Tuning a minibinder against phosphoglycerate mutase

A tryptophan on a helix of the target marked one end of our binding site, and a stretch of loop with a second tryptophan and acidic neighbors formed another part. The target was a phosphoglycerate mutase from Actinomycetota, possibly a single domain, and the binder had 65 residues. No affinity was measured here: structures and outcomes alike were predictions.

The target sequence was: MKIFVVRHASAVERFLWDGDDSERPIDEKGVNQSSLIAQYFSTIQISSIFSSMAVRCQQTIWPTARQSGIQVELSDSLFEGSTRQTGDLIEKLLKTENTGSYPILCSHGDVISELIRSLTLSGMQTPKGKGFAKASIWELIFSDGRIEKGFYHESHLN

The starting binder was: MDIFEYFVKSFFAMFKQSGIPMEIFLKELKKLEKKIKKSNGNPKKEKKAFREFYRRFWYEYIRNP

The predicted pose of the binder on its target:
Amino acid sequence: MKIFVVRHASAVERFLWDGDDSERPIDEKGVNQSSLIAQYFSTIQISSIFSSMAVRCQQTIWPTARQSGIQVELSDSLFEGSTRQTGDLIEKLLKTENTGSYPILCSHGDVISELIRSLTLSGMQTPKGKGFAKASIWELIFSDGRIEKGFYHESHLN
Amino acid sequence: MDIFEYFVKSFFAMFKQSGIPMEIFLKELKKLEKKIKKSNGNPKKEKKAFREFYRRFWYEYIRNP
Repeated sequence: MKIFVVRHASAVERFLWDGDDSERPIDEKGVNQSSLIAQYFSTIQISSIFSSMAVRCQQTIWPTARQSGIQVELSDSLFEGSTRQTGDLIEKLLKTENTGSYPILCSHGDVISELIRSLTLSGMQTPKGKGFAKASIWELIFSDGRIEKGFYHESHLN
Repeated sequence: MDIFEYFVKSFFAMFKQSGIPMEIFLKELKKLEKKIKKSNGNPKKEKKAFREFYRRFWYEYIRNP
């Protein structure tokens, strides 16, 4: 079973955004990163897409959702400060697993860093290192409901 | 960077990704220009106009076309 975890892409600078922070959108760099994320998923079968209610998370995964024909489901479990609830969502998804197609979770840096730390303490191997850069993708590989490996990918042009 | 240029570049990138007809983008951009002109240089009012444009563009044209 695989679960993919994506950190939202580059967003408008906070000092330029005086509205509700949950509505702060991705910027031009973030739009380009969202396209690279869709490219990453272009050869992967997607079963479901969950996003934090934050607009920047929704916008980050929107091109992937369009490409795959899958609706984005908004989840409070993925909002800032919700690492435990993200863990609970992952456990639920592992129980409803379909082989050959995989869920995507789009969330925030604080959630992802805490989640990766917790999974590492539970024995996750990280052959390509660790990180949580904006627009990054973690491929989490579970065996018998237990974390085995995590592959870290940064969405940037080389 | 000029704040207007910064936001319009971000909006245009999102528009190009969206597949929305150019005429819709230009119509919304014209509304934004009117609000910026009515702001008479007030930075808070300008930021509000960008916020409202972004919300309309995202919620009305991209998410629920």

The binder's first helix ran from target Leu16, past Asp27 and Glu28, to Val31 and Ser35. Its third helix offered positive charges to target Asp18 and Glu23, and its own Trp58 to that helical tryptophan, Trp62. A script chose the edits, and each design was made from, and compared with, the best so far, which I'll call the template.

We began with F7K/Y59A, and predicted affinity fell sharply. No reliable binding arrangement emerged. Binder Phe7 had rested against target Val12 and Leu16, while binder Tyr59 had only grazed the surface. A charge on that greasy patch was a plausible cause, though the edits were not separated.

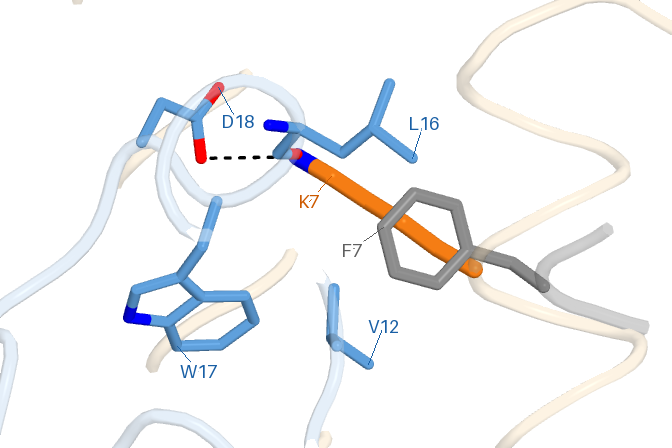
F7K beside target Val12 and Leu16, with the old side chain gray, the new one orange and target residues blue. These views use one predicted model apiece and draw its polar contacts as dashes; the discussion ignores those that don't recur across predictions.

M14L/I62V was predicted to stabilize the complex and became the template. In the first helix, Met14 had touched target Val31, and leucine also reached Ile26 and Gln59. In the third, valine kept the contact with target Trp62. The branched leucine may have fitted more snugly, but either edit could have contributed.

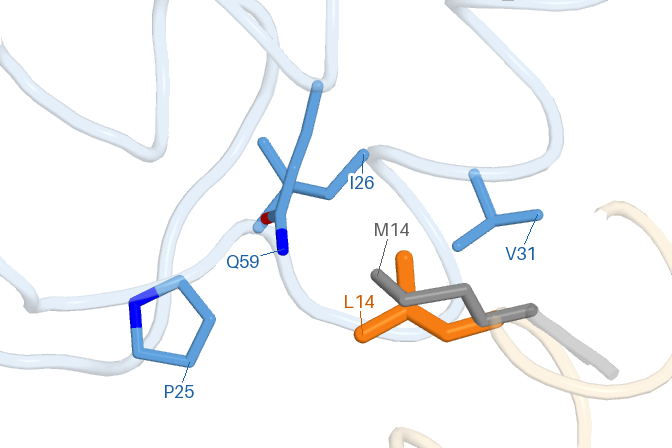
M14L among target Pro25, Ile26, Val31 and Gln59.

With S10Q/Y54F, predicted affinity rose, and both edits were carried forward. Like serine, glutamine lay against target Asp27 and hydrogen-bonded to the Glu28 backbone. Binder Phe54 stayed on target Trp17 and Pro25, contacts that needed no hydroxyl. Elsewhere, binder Lys9 gained a salt bridge to target Glu28, while binder Tyr6 let go of target Val12 and Asp27.

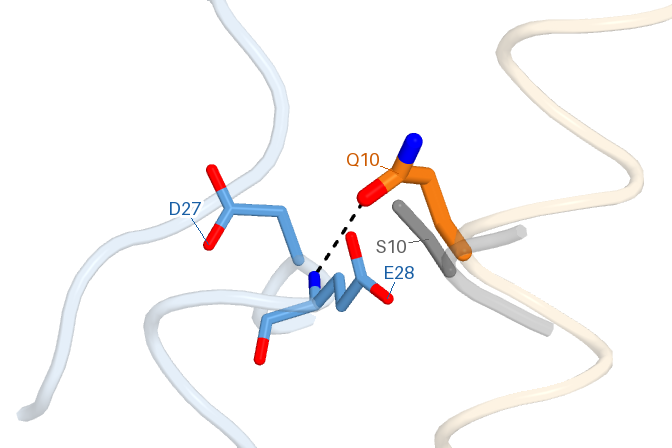
S10Q next to target Asp27 and Glu28.

Next came Q10T/Y59R, and predicted affinity fell. Threonine preserved glutamine's contacts, and arginine found no lasting partner. Binder Tyr6 regained target Val12, but the salt bridge from binder Lys9 disappeared, which may have been part of the cost.

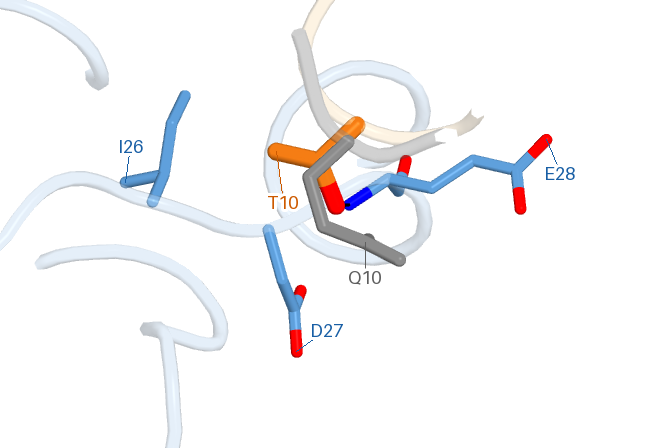
Q10T near target Ile26, Asp27 and Glu28.

Q10R/R55H was predicted to destabilize the complex severely, leaving no dependable model of it. Histidine, shorter and mostly neutral, would struggle to replace binder Arg55's salt bridge with target Glu23. Arginine at binder position 10 might also have been too bulky, despite the acids nearby.

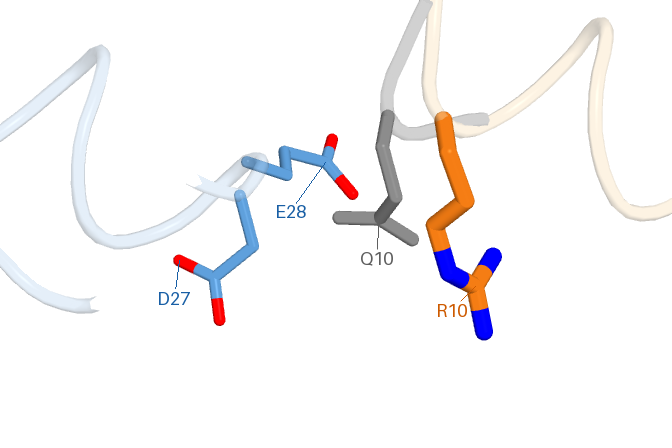
Q10R beside target Asp27 and Glu28.

Q10I/R56K raised predicted affinity and gave us a new template. Isoleucine traded the backbone hydrogen bond for packing against target Glu28 and kept Asp27; even acidic residues offer carbon surface. Binder position 56 made no persistent contact either way. Binder Phe54 added target Val55 and Gln59, and binder Tyr59 hydrogen-bonded to target Glu23. These gains perhaps outweighed binder Lys9 and Ala13 leaving target Glu28.

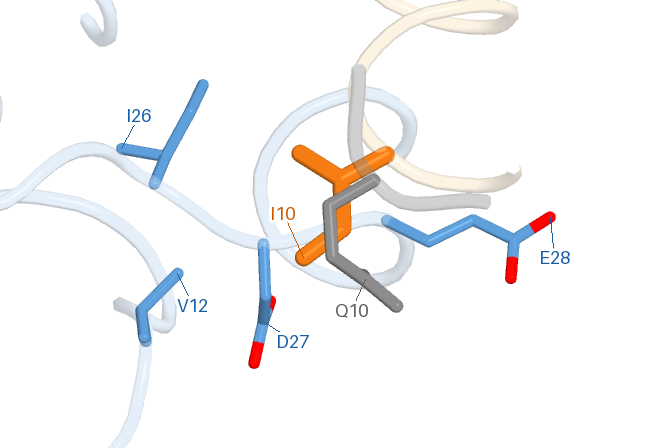
Q10I with target Val12, Ile26, Asp27 and Glu28.

For Y61I/N64F, predicted affinity fell steeply. Both positions lay near the binder's C-terminus, and neither engaged the target before or after. Yet binder Ile3 came off target Leu16, and binder Arg63 off target Trp62, suggesting an indirect effect on how the helices sat.

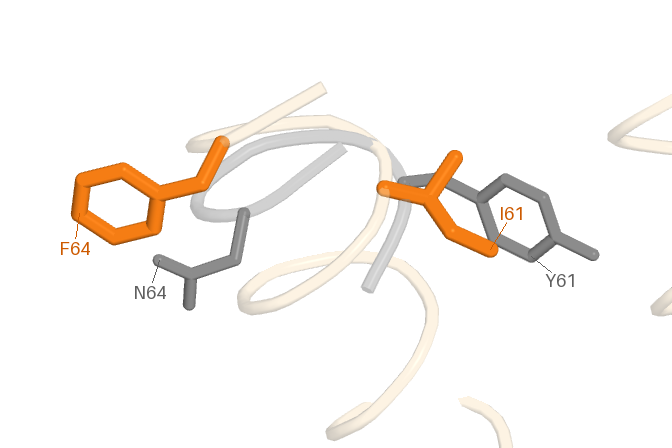
Y61I/N64F, with no target residue close enough to draw.

F15Y/Y61I was predicted to destabilize the complex greatly. These positions, in the first and third helices, stayed off the target. Binder Leu14 lost target Ile26, binder Lys47 lost target Leu16, and binder Tyr59 lost its hydrogen bond, perhaps through altered packing within the binder.

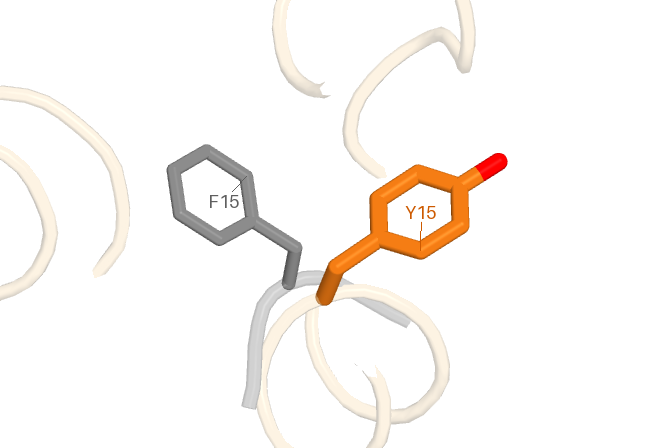
F15Y, with no target residue within drawing range.

I10Q/N64F lowered predicted affinity. Glutamine restored its backbone hydrogen bond to target Glu28, and binder Lys9's salt bridge returned, while binder Phe64 had no partner. Packing was lost at target Leu16, Val55 and Trp62. Extra polar bonds, then, did not guarantee a better prediction.

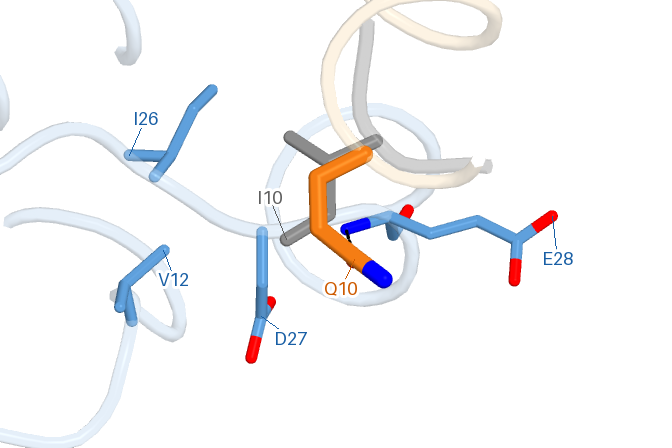
I10Q alongside target Val12, Ile26, Asp27 and Glu28.

With I20L/Y61I, predicted affinity fell a long way. Neither the binder's loop position 20 nor its position 61 held the target, but binder Gln17 and Lys47 lost contacts. Y61I had now accompanied large losses with three different partners. I'd infer that Tyr61 supported the binder's shape, although it was never edited alone.

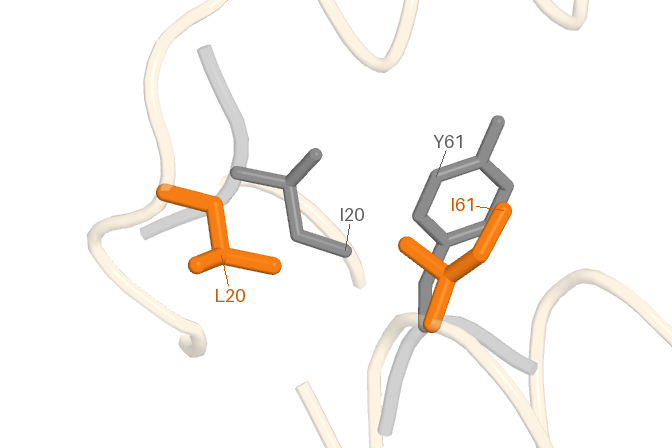
I20L/Y61I, with no target residue near enough to show.

E5K/F25Y was predicted to destabilize the complex. These residues of the first and second helices had no stable target contacts in either form. Binder Phe54 lost target Gln59 while binder Arg55 gained packing on target Glu23, an exchange that did little to explain the result.

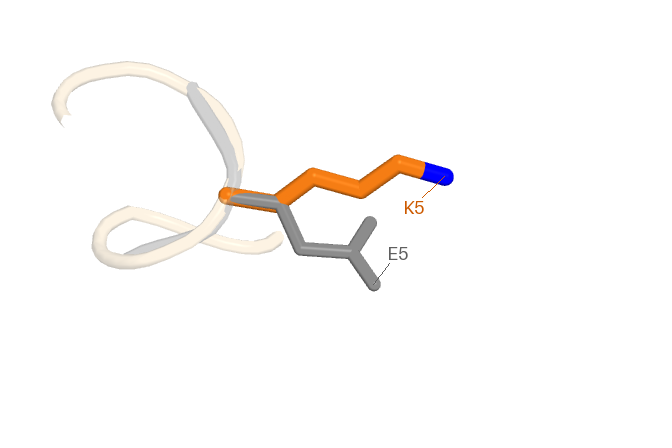
E5K, with no target residue close enough to appear.

Predicted affinity also fell with D2K/F11L. Neither position, in the binder's opening loop and first helix, engaged the target. Binder Tyr59 swapped its hydrogen bond for contact with target Val55, and binder Phe54 withdrew from target Val55 and Gln59. Possibly the smaller leucine changed how the helices supported each other.

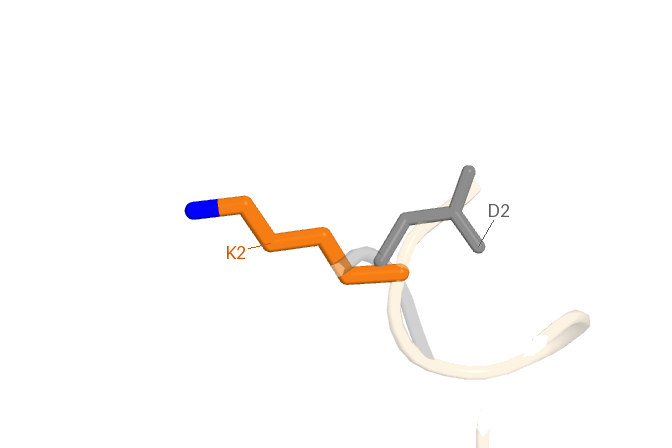
D2K, with no target residue in drawing distance.

I3T/Q17Y brought a large fall in predicted affinity. Threonine gave up target Leu16. Binder Gln17 had hydrogen-bonded to target Ser34, Ser35 and the Val31 backbone, and through its own backbone to Arg66. Tyrosine lay against target Trp62 and Pro63 but kept only the Ser35 bond. A bulky ring was probably a poor substitute for an amide that could donate and accept in several directions.

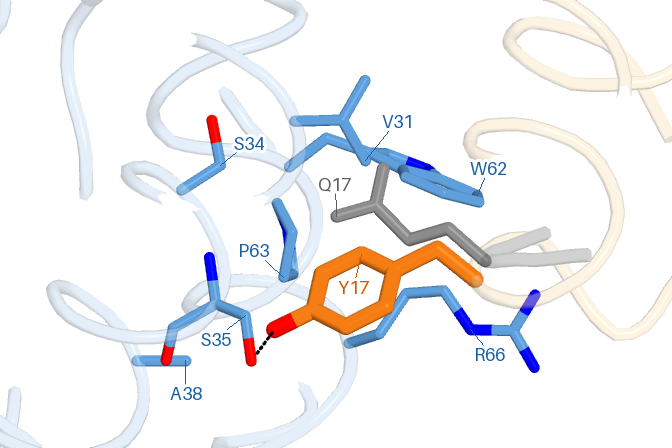
Q17Y amid target Val31, Ser34, Ser35, Trp62, Pro63 and Arg66.

M22E/V62L was predicted to destabilize the complex strongly. Valine had sat against target Trp62, whereas leucine only brushed it, and binder Arg63 lost that ring too. Both isoleucine and valine had made this contact, so branching near the backbone may have suited it. The new charge in the second helix, though off the interface, could also have mattered.

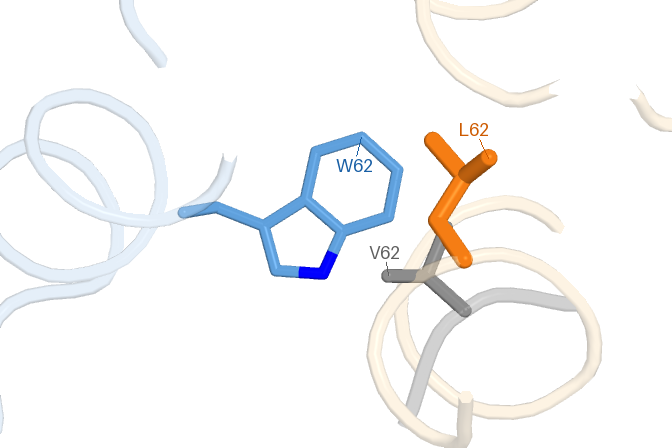
V62L beside target Trp62.

Under Q17H/S18Y, predicted affinity fell. Serine had scarcely reached target Arg66, while tyrosine met Trp62 and Pro63 and hydrogen-bonded to the Gln59 backbone. Histidine, however, retained only target Ser35 from glutamine's hydrogen-bond network, and binder Ile10 and Phe54 lost packing. The new contacts apparently could not compensate.

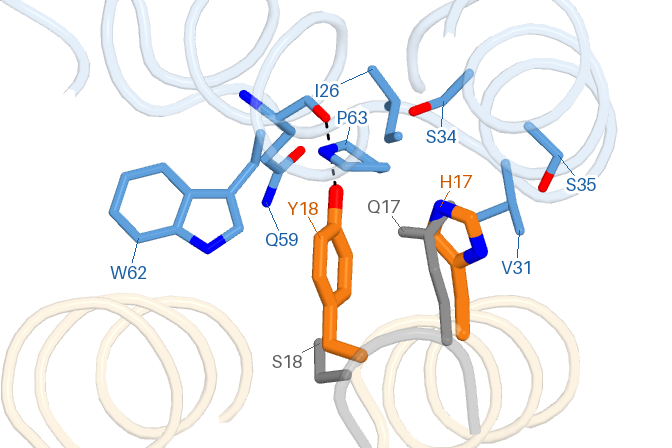
Q17H/S18Y with target Val31, Ser34, Ser35, Gln59, Trp62 and Pro63.

Y6L/K47W sent predicted affinity sharply down. Leucine only skimmed target Leu16, where tyrosine had rested. In the third helix, tryptophan lay against target Trp17 and Asp18 but lacked lysine's contact with Leu16 and its hydrogen bond to the Phe15 backbone. Both edits thus seemed to loosen the same edge of the site.

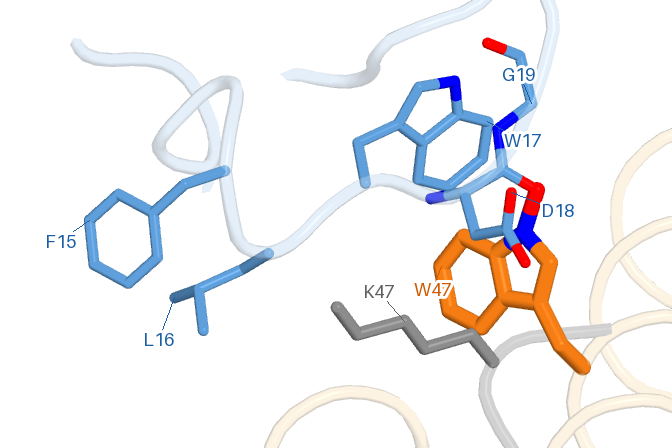
K47W near target Phe15, Leu16, Trp17 and Asp18.

L14I/R51N was predicted to destabilize the complex markedly. Isoleucine kept target Val31 but missed Ile26, suggesting that shape mattered as well as greasiness. Short, neutral asparagine stayed on target Trp17 but lost arginine's contact with Gly19 and its salt bridge to Asp18.

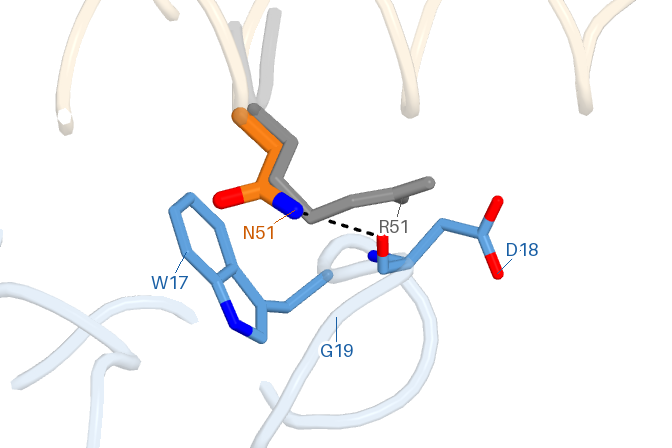
R51N next to target Trp17, Asp18 and Gly19.

With Y6K/Y59R, predicted affinity fell heavily. Lysine, like leucine before it, hardly reached target Leu16. Arginine replaced tyrosine's hydrogen bond to target Glu23 with a salt bridge, but other binder residues lost packing at target Leu16, Glu28 and Trp62. The added charge pair was apparently too little to offset that.

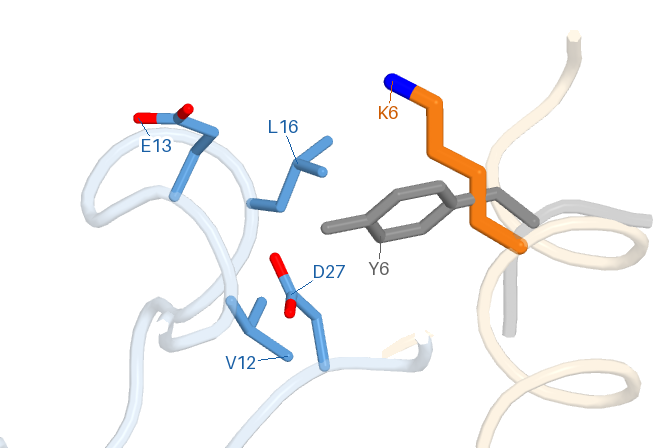
Y6K among target Val12, Glu13, Leu16 and Asp27.

The best design overall therefore carried S10I/M14L/Y54F/R56K/I62V. Its predicted affinity stood far above the starting binder's, and its interface was modelled with confidence.

Its sequence was: MDIFEYFVKIFFALFKQSGIPMEIFLKELKKLEKKIKKSNGNPKKEKKAFREFFRKFWYEYVRNP

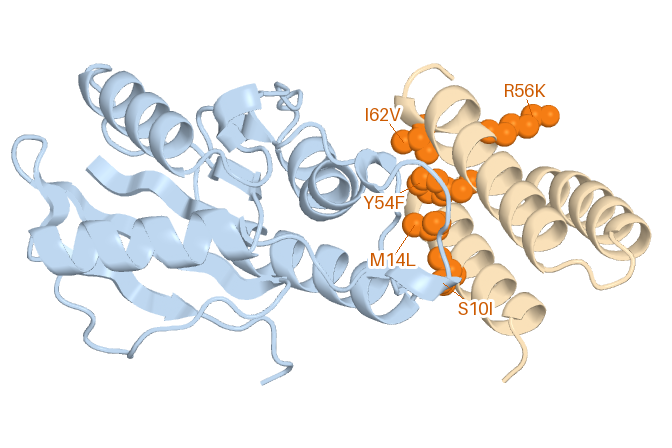
The final complex, with the target pale blue, the binder pale orange and side chains differing from the start as orange spheres.

So what did this target want? On the binder's first helix, the predictions favored nonpolar or aromatic side chains at 3, 6 and 7 over target Val12 and Leu16, isoleucine at 10 against target Asp27 and Glu28, and leucine at 14 reaching target Ile26 and Val31. At 17 they favored glutamine, bonding to the target's serines and backbone.

On the third helix, they favored long, positive side chains at 47, 51 and 55 for the target's Phe15 backbone, Asp18 and Glu23. Binder Phe54 and the never-edited Trp58 supplied broad aromatic packing, Tyr59 added a hydrogen bond, and Val62 and Arg63 met the target's helical tryptophan.

Because edits came in pairs, the warnings remained inferences. The predictions argued against charges on the greasy patch, rings at binder position 17, shortening the salt-bridging arginines, and treating a residue such as binder Tyr61 as expendable just because it made no steady contact with the target.